A proline in one loop is the landmark of this site on a bacterial SRPBCC family protein, with strands and helices making up the surface around it. The binder is a 122-residue nanobody, numbered sequentially rather than by an antibody scheme. All structures and binding outcomes here are computed, and none is measured.

Target sequence: MKTFDVQSVSIDKAAAAVFDFVSKPANLPKWTNAFERADDETADLVTPNGVAPIKLNTVTDADRGTVDWYMTFPDGSEGVSFSRVTPNGDNGAVYSFVLMAPPVPLEALEGTLSAQMELLANELISLKGQLEA

Starting nanobody: QVQLQESGGGLVQPGGSLRLSCAASGFVSRILVMSWVRQAPGEGREWVSAIYLRGEFAYYADSVKGRFTIARDNVKNTLYLLMDSLKSDDTAVYYCARLVRDEEEKTYEFIWGQGTQVTVSS

In silico complex, binder last:
């Protein structure tokens, strides 16, 4: 049973431009399906069961190209997502994303992670499209 | 005020198909999610399928993936659930729902339909 997933997308845009876009929390609603609003401290996460207000800590490192998110849900549980922008020539980049399964019983995990994997795949396609336009 | 009305339920044999419809009347300024949720007798509500309006991305509960298809028609303001390969476990009241943003109150809320009964029985 998978407890994580790693997805990537190639983007025909310089790594610095990709990093600048993905590192800003206010841009999350522009390319993700899951975020209705986000800033440096909080976000509104859209789920089929409603909107969850979360604490959001965005940790970036421009030299390494990393953009990591640390989330605290209303029930006090925590989630993480890790990503990296890697140069791919002067005018291209690879954006990789590690999706971690939430801390739930294994029986409930499969459906939740599977839904999140499908969302991520569509979100990465949207990111690529916006940055290449 | 938005009102939601489901239709298309009924009695069907295992392996059969049904198409549920959810017509909406009224107007809401912003819809975030449209969904189908079901409730079997004596059980809690179980989400079935949803469309995120941003990007029009659809997804499904594992129990129905590959058998059910969610779709919408913006012209008719109607949400559909196409159900194939029905099983007795699919017997439930099916509700459509919308998650909306009330910009005036700065709140999020669900708007629910009345439900339509689906019975899968030999």
């Amino acid at each position: 049973m998978k407890t994580f997933d790693v997805q990537s997308v190639s983007i025909d845009k310089a790594a610095a431009a990709v990093f600048d876009f993905v590192s800003k929390p206010a841009n999350l609603p522009k390319w993700t399906n899951a975020f209705e609003r986000a800033d440096d401290e909080t976000a509104d996460l859209v789920t089929p069961n409603g909107v969850a207000p979360i604490k959001l800590n965005t940790v970036t490192d421009a030299d390494r190209g990393t953009v990591d998110w640390y989330m605290t849900f209303p029930d006090g549980s925590e989630g993480v997502s890790f990503s990296r922008v890697t140069p791919n020539g002067d005018n291209g980049a690879v954006y990789s994303f590690v999706l971690m399964a939430p801390p739930v019983p294994l029986e409930a995990l499969e459906g939740t992670l599977s839904a999140q994997m499908e969302l991520l795949a569509n979100e990465l396609i949207s990111l690529k499209g916006q940055l290449e336009a | 005020q938005v009102q939601l009305q489901e239709s298309g339920g009924g009695l069907v044999q295992p392996g059969g198909s049904l198409r549920l419809s959810c017509a909406a009347s009224g107007f809401v300024s912003r819809i975030l999610v449209m969904s189908w949720v079901r409730q079997a007798p004596g059980e809690g509500r179980e989400w079935v399928s949803a469309i995120y309006l941003r990007g029009e991305f659809a997804y499904y509960a594992d129990s129905v993936k590959g058998r059910f298809t969610i779709a919408r028609d913006n012209v008719k303001n109607t949400l559909y659930l196409l159900m194939d390969s029905l099983k007795s476990d699919d017997t439930a009241v099916y509700y459509c729902a919308r998650l909306v943003r009330d910009e005036e109150e700065k709140t999020y809320e669900f708007i629910w339909g009345q439900g339509t009964q689906v019975t899968v029985s030999s």

The proline is target P48, and the nanobody starts with its W47 and Y59 against it. CDR1 meets target E36, CDR2 spans from target P29 to the helix carrying L119, and CDR3 lies along target D44 and N49 to V51. Each trial edits the parent, meaning the best nanobody so far.

## Trial 1: positions 54 and 110

The edits are R to K at position 54 and F to L at position 110. In CDR2, R54 hydrogen-bonds to the target backbone at P29 and F35 and pairs with E36, while F110 in CDR3 rests on target N49 and G50. The predicted effect is strongly positive, and both edits carry forward.

K54 gives up the salt bridge but bonds to the target backbone at P29, T32 and F35, and also contacts N33. L110 keeps target N49, and binder V33 replaces Y59 against target P48. Lysine's compact ammonium group plausibly suits a cluster of backbone carbonyls, though either edit could supply the gain.

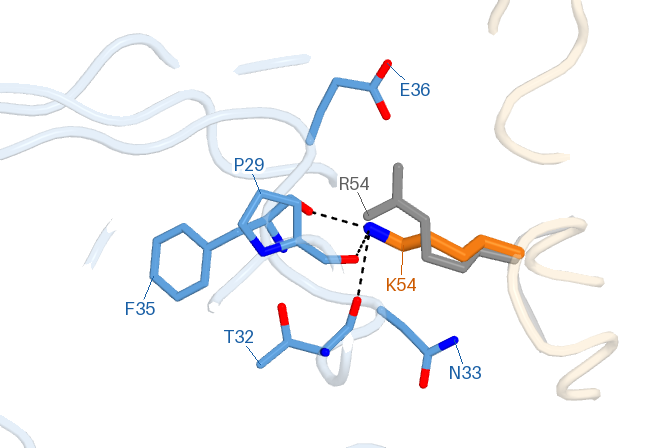
R to K at position 54, with the old side chain gray, the new one orange, and target P29, T32, N33, F35 and E36 blue. Each close-up shows one of several predicted models, with close polar atoms joined by dashes; the text goes by what most predictions agree on, which may be fewer bonds.

## Trial 2: positions 30 and 54

R to S at position 30 comes with K to R at position 54. R30 in CDR1 forms a salt bridge with target E36, and K54 holds the target backbone. The pair is expected to reduce affinity, so the parent stays.

S30 makes no lasting contact, and of lysine's bonds to the target backbone, R54 keeps only that to F35. Binder R54 and R101 both pair with target E36, which apparently does not make up for the losses.

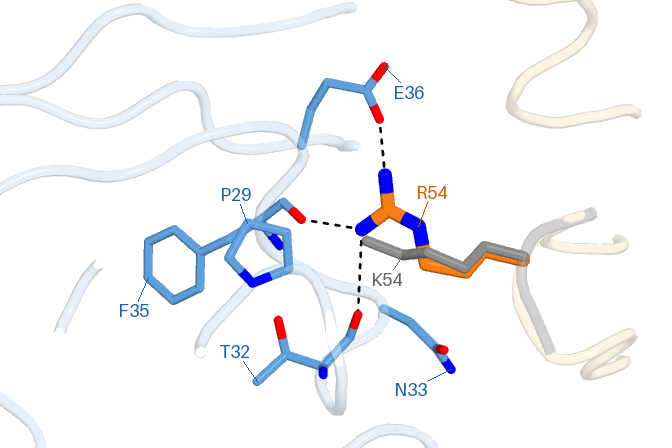
K to R at position 54, beside target P29, T32, F35 and E36.

## Trial 3: position 106

K to E at position 106 reverses a CDR3 charge that has no stable target contact. The edit is predicted to be harmless but brings no gain, and it is not kept. E106 finds no partner either, which probably explains the indifference.

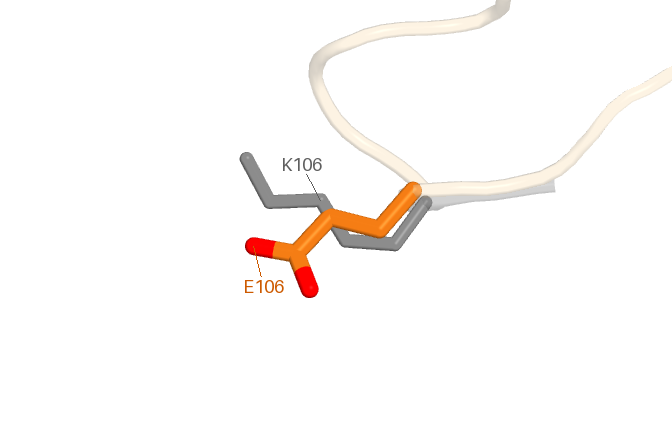
K to E at position 106, with no target residue near enough to draw.

## Trial 4: position 35

S to L at position 35 changes a CDR1 residue that only grazes target P48. This variant is expected to be a much weaker binder and is dropped.

Leucine still only grazes the proline, while binder V33 loses target P48 and binder L110 loses target N49. The extra bulk may unsettle how its neighbours seat the target loop.

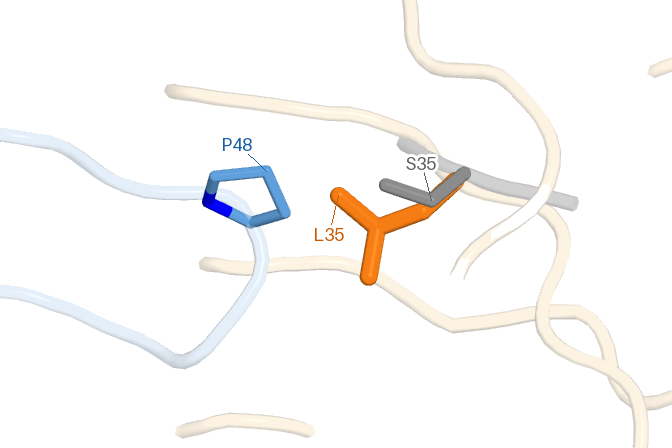
S to L at position 35, next to target P48.

## Trial 5: position 52

The edit is Y to N at position 52, where the CDR2 tyrosine lies against target N33, V46, P48 and L119. It is predicted to be very harmful, and the parent stands.

No reliable complex emerges, so new contacts cannot be read. A small polar amide probably cannot bridge the target's loops and helix as the ring does.

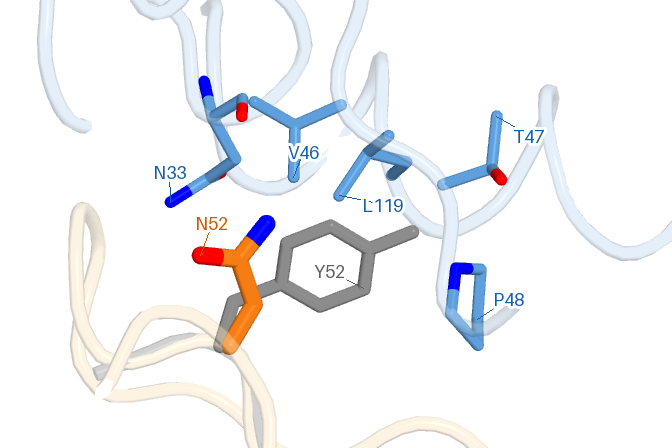
Y to N at position 52, overlaid on the parent's pose among target N33, V46, P48 and L119.

## Trial 6: positions 55 and 99

This trial combines G to H at position 55 with L to P at position 99. G55 in CDR2 brushes target N33, and L99 in CDR3 sits on target G50. The predicted effect is strongly negative, and neither edit is kept.

H55 bonds to the backbone of target K30 and contacts T32 and N33, while binder K54 stops packing against N33. P99 still meets target G50. These contacts do not explain the drop; proline may distort CDR3, but the edits are not separated.

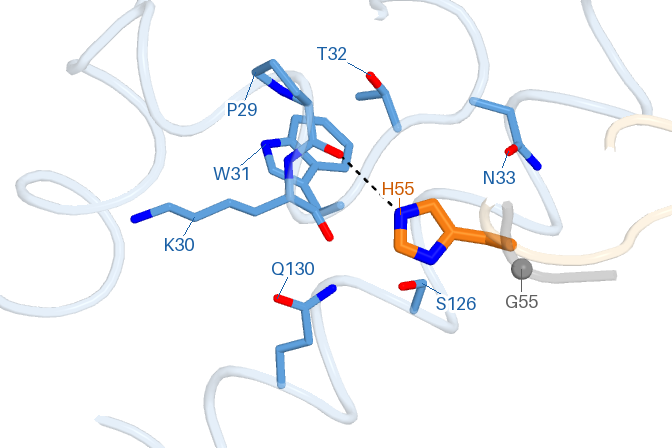
G to H at position 55, near target K30, T32 and N33.

## Trial 7: position 108

Y to L at position 108 replaces a CDR3 ring lying against target E36 and V51. The edit is expected to hurt badly and is discarded.

The variant cannot be placed on the target with confidence. Leucine lacks both the flat face and the hydroxyl that can bond to target D44, and this partly acidic patch may need either or both.

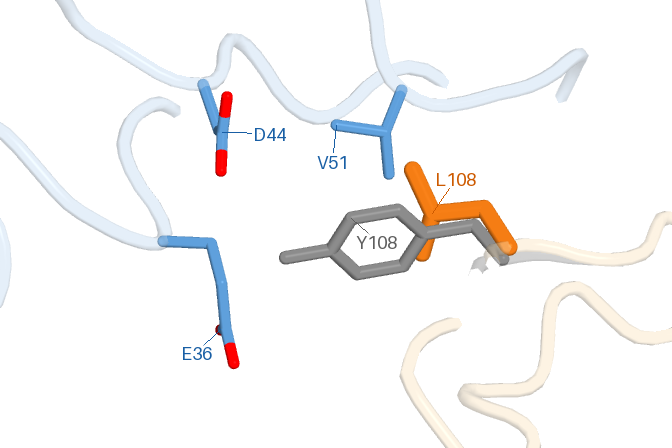
Y to L at position 108, overlaid on the parent's pose with target E36, D44 and V51.

## Trial 8: position 55

G to R at position 55 puts a long side chain where glycine just reaches target N33. It is expected to enhance affinity, and this variant becomes the parent.

R55 hydrogen-bonds to target S126 and the K30 backbone, leans on target W31 and S126, and uses its own backbone to bond to target N33. Binder K54 loses its packing with N33, and binder D62 its bond to target S114. The likely advantage is reach, since arginine links two target helices, which glycine cannot do and histidine does not in trial 6.

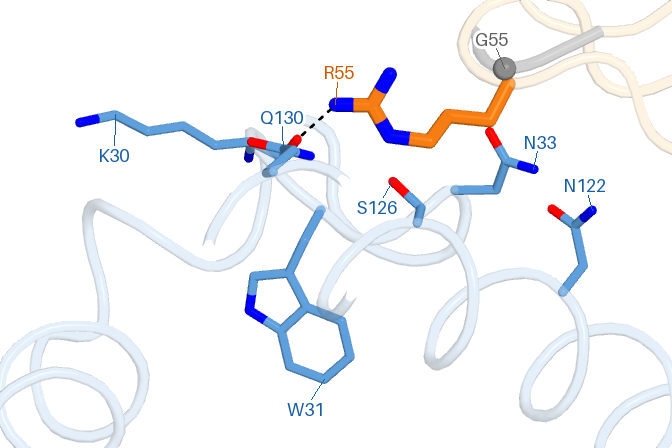
G to R at position 55, with target K30, W31, N33 and S126.

## Trial 9: positions 31 and 105

I to V at position 31 in CDR1 accompanies E to R at position 105 in CDR3. Neither old residue steadily touches the target. The predicted effect is neutral, and the parent is retained. The new residues make no steady contacts either, so the interface presumably feels little of the change.

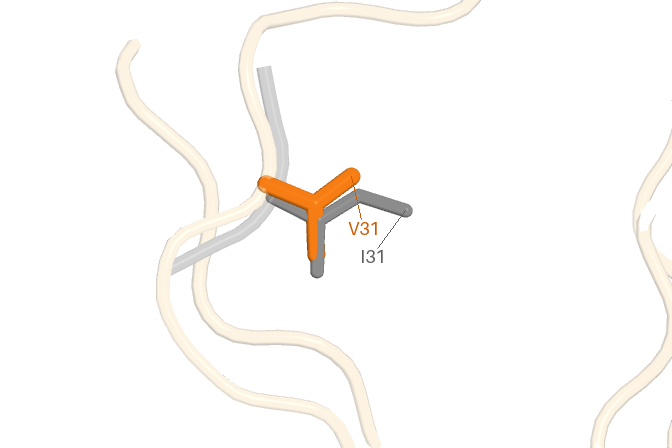
I to V at position 31, with no target residue within drawing distance.

## Trial 10: positions 35 and 54

The edits are S to D at position 35, at the fringe of target P48, and K to R at position 54, where lysine bonds to the target backbone. Together they are expected to reduce affinity sharply, and both are dropped.

There is no dependable pose to inspect. Burying a carboxylate near the proline could be costly, and arginine may fit the carbonyls poorly, but their shares are unknown.

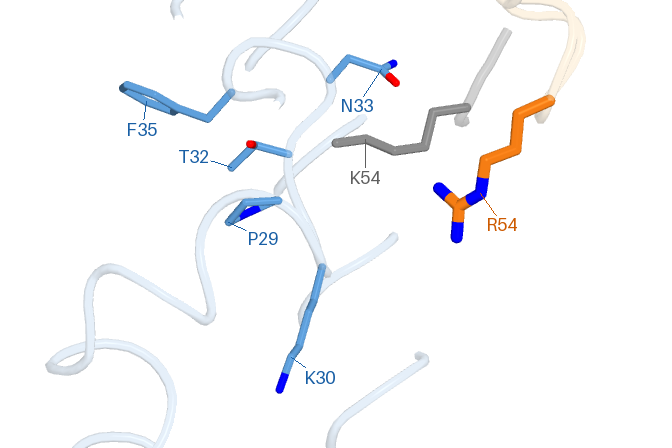
K to R at position 54, overlaid on the parent's pose beside target P29, T32 and F35.

## Trial 11: position 32

L to D at position 32 alters the CDR1 residue nestled against target E36 and V46. A far weaker binder is expected, so leucine stays.

The binding geometry becomes uncertain. Aspartate probably both removes hydrophobic cover from target V46 and repels E36.

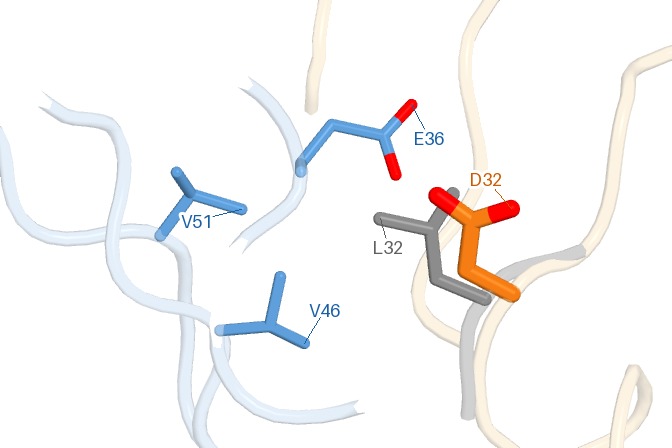
L to D at position 32, overlaid on the parent's pose with target E36, V46 and V51.

## Trial 12: positions 54 and 56

K to R at position 54 is paired with E to D at position 56. K54 bonds to the backbone of target P29, T32 and F35, while E56, also in CDR2, skims target N122. The combination is predicted to be harmful and is not adopted.

R54 trades those bonds for a salt bridge to target E36, and D56 has no steady contact. Binder R55 picks up the target P29 backbone, and binder D62 ends up near the like-charged target E118. The lost lysine bonds are a plausible cause, though not an isolated one.

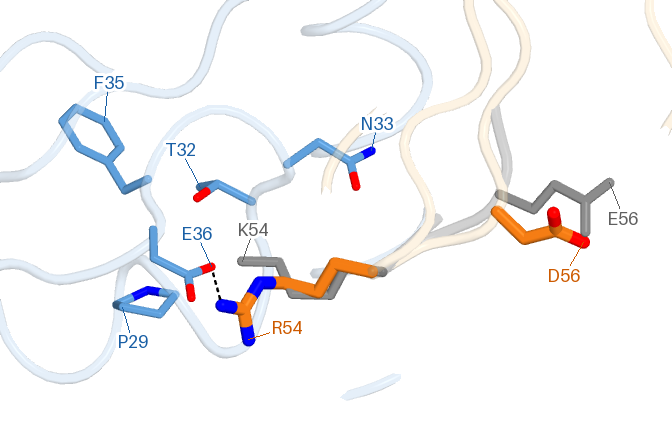
K to R at position 54 and E to D at position 56, with target P29, T32, F35 and E36.

## Trial 13: positions 30 and 110

Here R to S at position 30 joins L to I at position 110. R30 pairs with target E36, and L110 touches target N49. The predicted effect is negative, leaving the parent in place.

I110 keeps its contact, but S30 has none. Binder Y52, R55 and D62 gain hydrogen bonds, while binder W47 loses target N49 and binder Y108 its bond to target D44. As in trial 2, the missing R30 salt bridge is a suspect, but the accompanying edit may contribute.

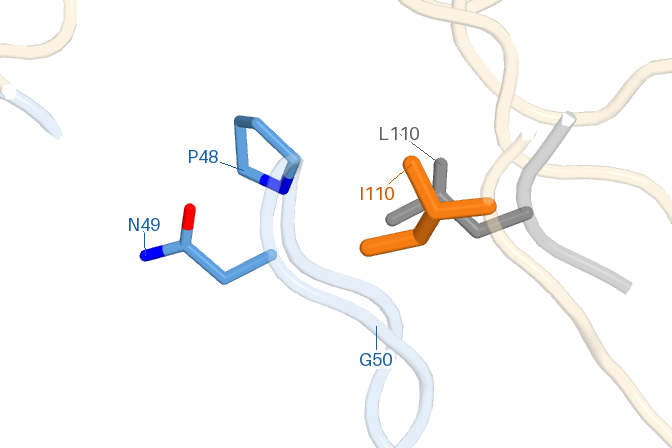
L to I at position 110, beside target P48, N49 and G50.

## Trial 14: positions 54 and 110

K to W at position 54 and L to N at position 110 replace the backbone-bonding lysine and the leucine on target N49. They are expected to hurt severely, and neither carries forward.

No trustworthy arrangement of the complex results. Tryptophan may be too bulky for the lysine's niche, and asparagine may pack less well than leucine.

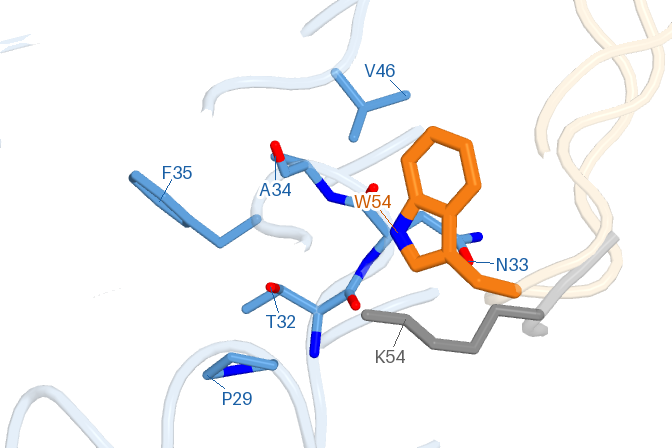
K to W at position 54, overlaid on the parent's pose among target P29, T32, N33 and F35.

## Trial 15: position 54

K to V at position 54 changes only the residue bonded to the backbone of target P29, T32 and F35. The variant is expected to be a weaker binder, so lysine remains.

V54 merely brushes target N33. Binder R55 picks up the target T32 backbone, and binder Y108 loses its bond to target D44. This single edit shows that lysine itself contributes to the prediction, most likely through hydrogen bonds that valine's side chain cannot donate.

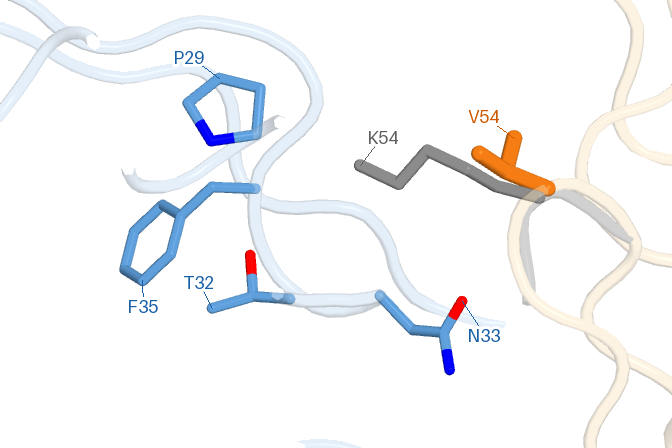
K to V at position 54, with target P29, T32, N33 and F35.

## Trial 16: positions 52 and 54

Y to F at position 52 comes with K to R at position 54. Y52 contacts target N33, V46, P48 and L119, and K54 holds the target backbone. The pair is expected to reduce affinity and is set aside.

F52 loses target L119 but keeps the rest. R54 rests on target P29 and pairs with E36 without the backbone bonds, and binder Y108 again loses its bond to target D44. Either edit may be responsible, though the retained ring could explain why the drop is milder than with N52.

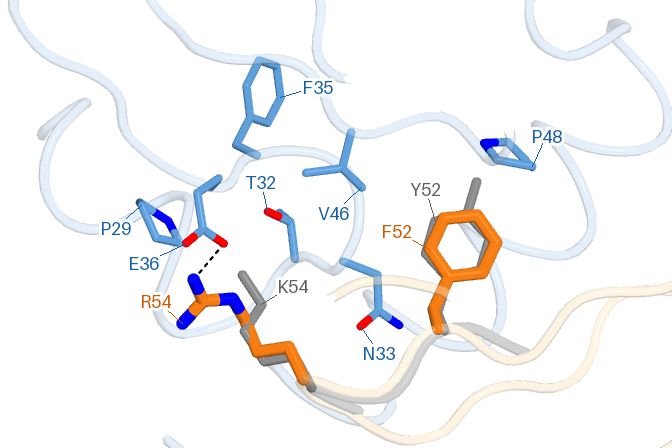
K to R at position 54 and Y to F at position 52, with target P29, N33, E36, V46 and P48.

## The resulting design

The best design is that of trial 8, carrying R to K at position 54, G to R at position 55 and F to L at position 110. It is expected to be a much stronger binder than the start, and its interface is modelled with confidence.

Final nanobody: QVQLQESGGGLVQPGGSLRLSCAASGFVSRILVMSWVRQAPGEGREWVSAIYLKREFAYYADSVKGRFTIARDNVKNTLYLLMDSLKSDDTAVYYCARLVRDEEEKTYELIWGQGTQVTVSS

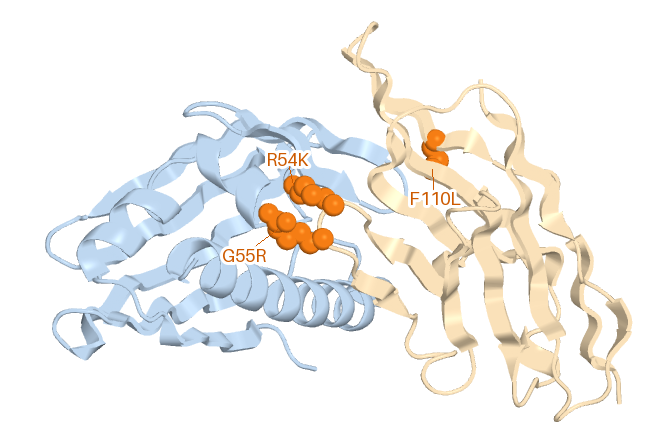
The whole final complex, with the target pale blue, the binder pale orange and side chains that differ from the start as orange spheres.

## What this target wants

The predictions favor lysine at binder position 54, donating to the target backbone at P29, T32 and F35, and arginine at 55, reaching target K30, W31 and S126. They favor tyrosine at binder 52 between target P48 and L119, tyrosine at 108 over target E36, D44 and V51, and a hydrophobic residue at 32 against target V46. Binder R30 opposite target E36 and binder L110 on target N49 also look worth keeping, though that evidence comes only from paired edits.

The modelled outcomes argue against losing either aromatic ring, placing an acid at binder 32, or adding bulk, and possibly charge, at 35. Every variant that restores arginine at 54 fares worse, always alongside another edit, which suggests that a salt bridge to target E36 is a poor trade for lysine's backbone bonds. The edits tried at binder 31, 105 and 106, which have no steady target contact, leave predicted binding about the same.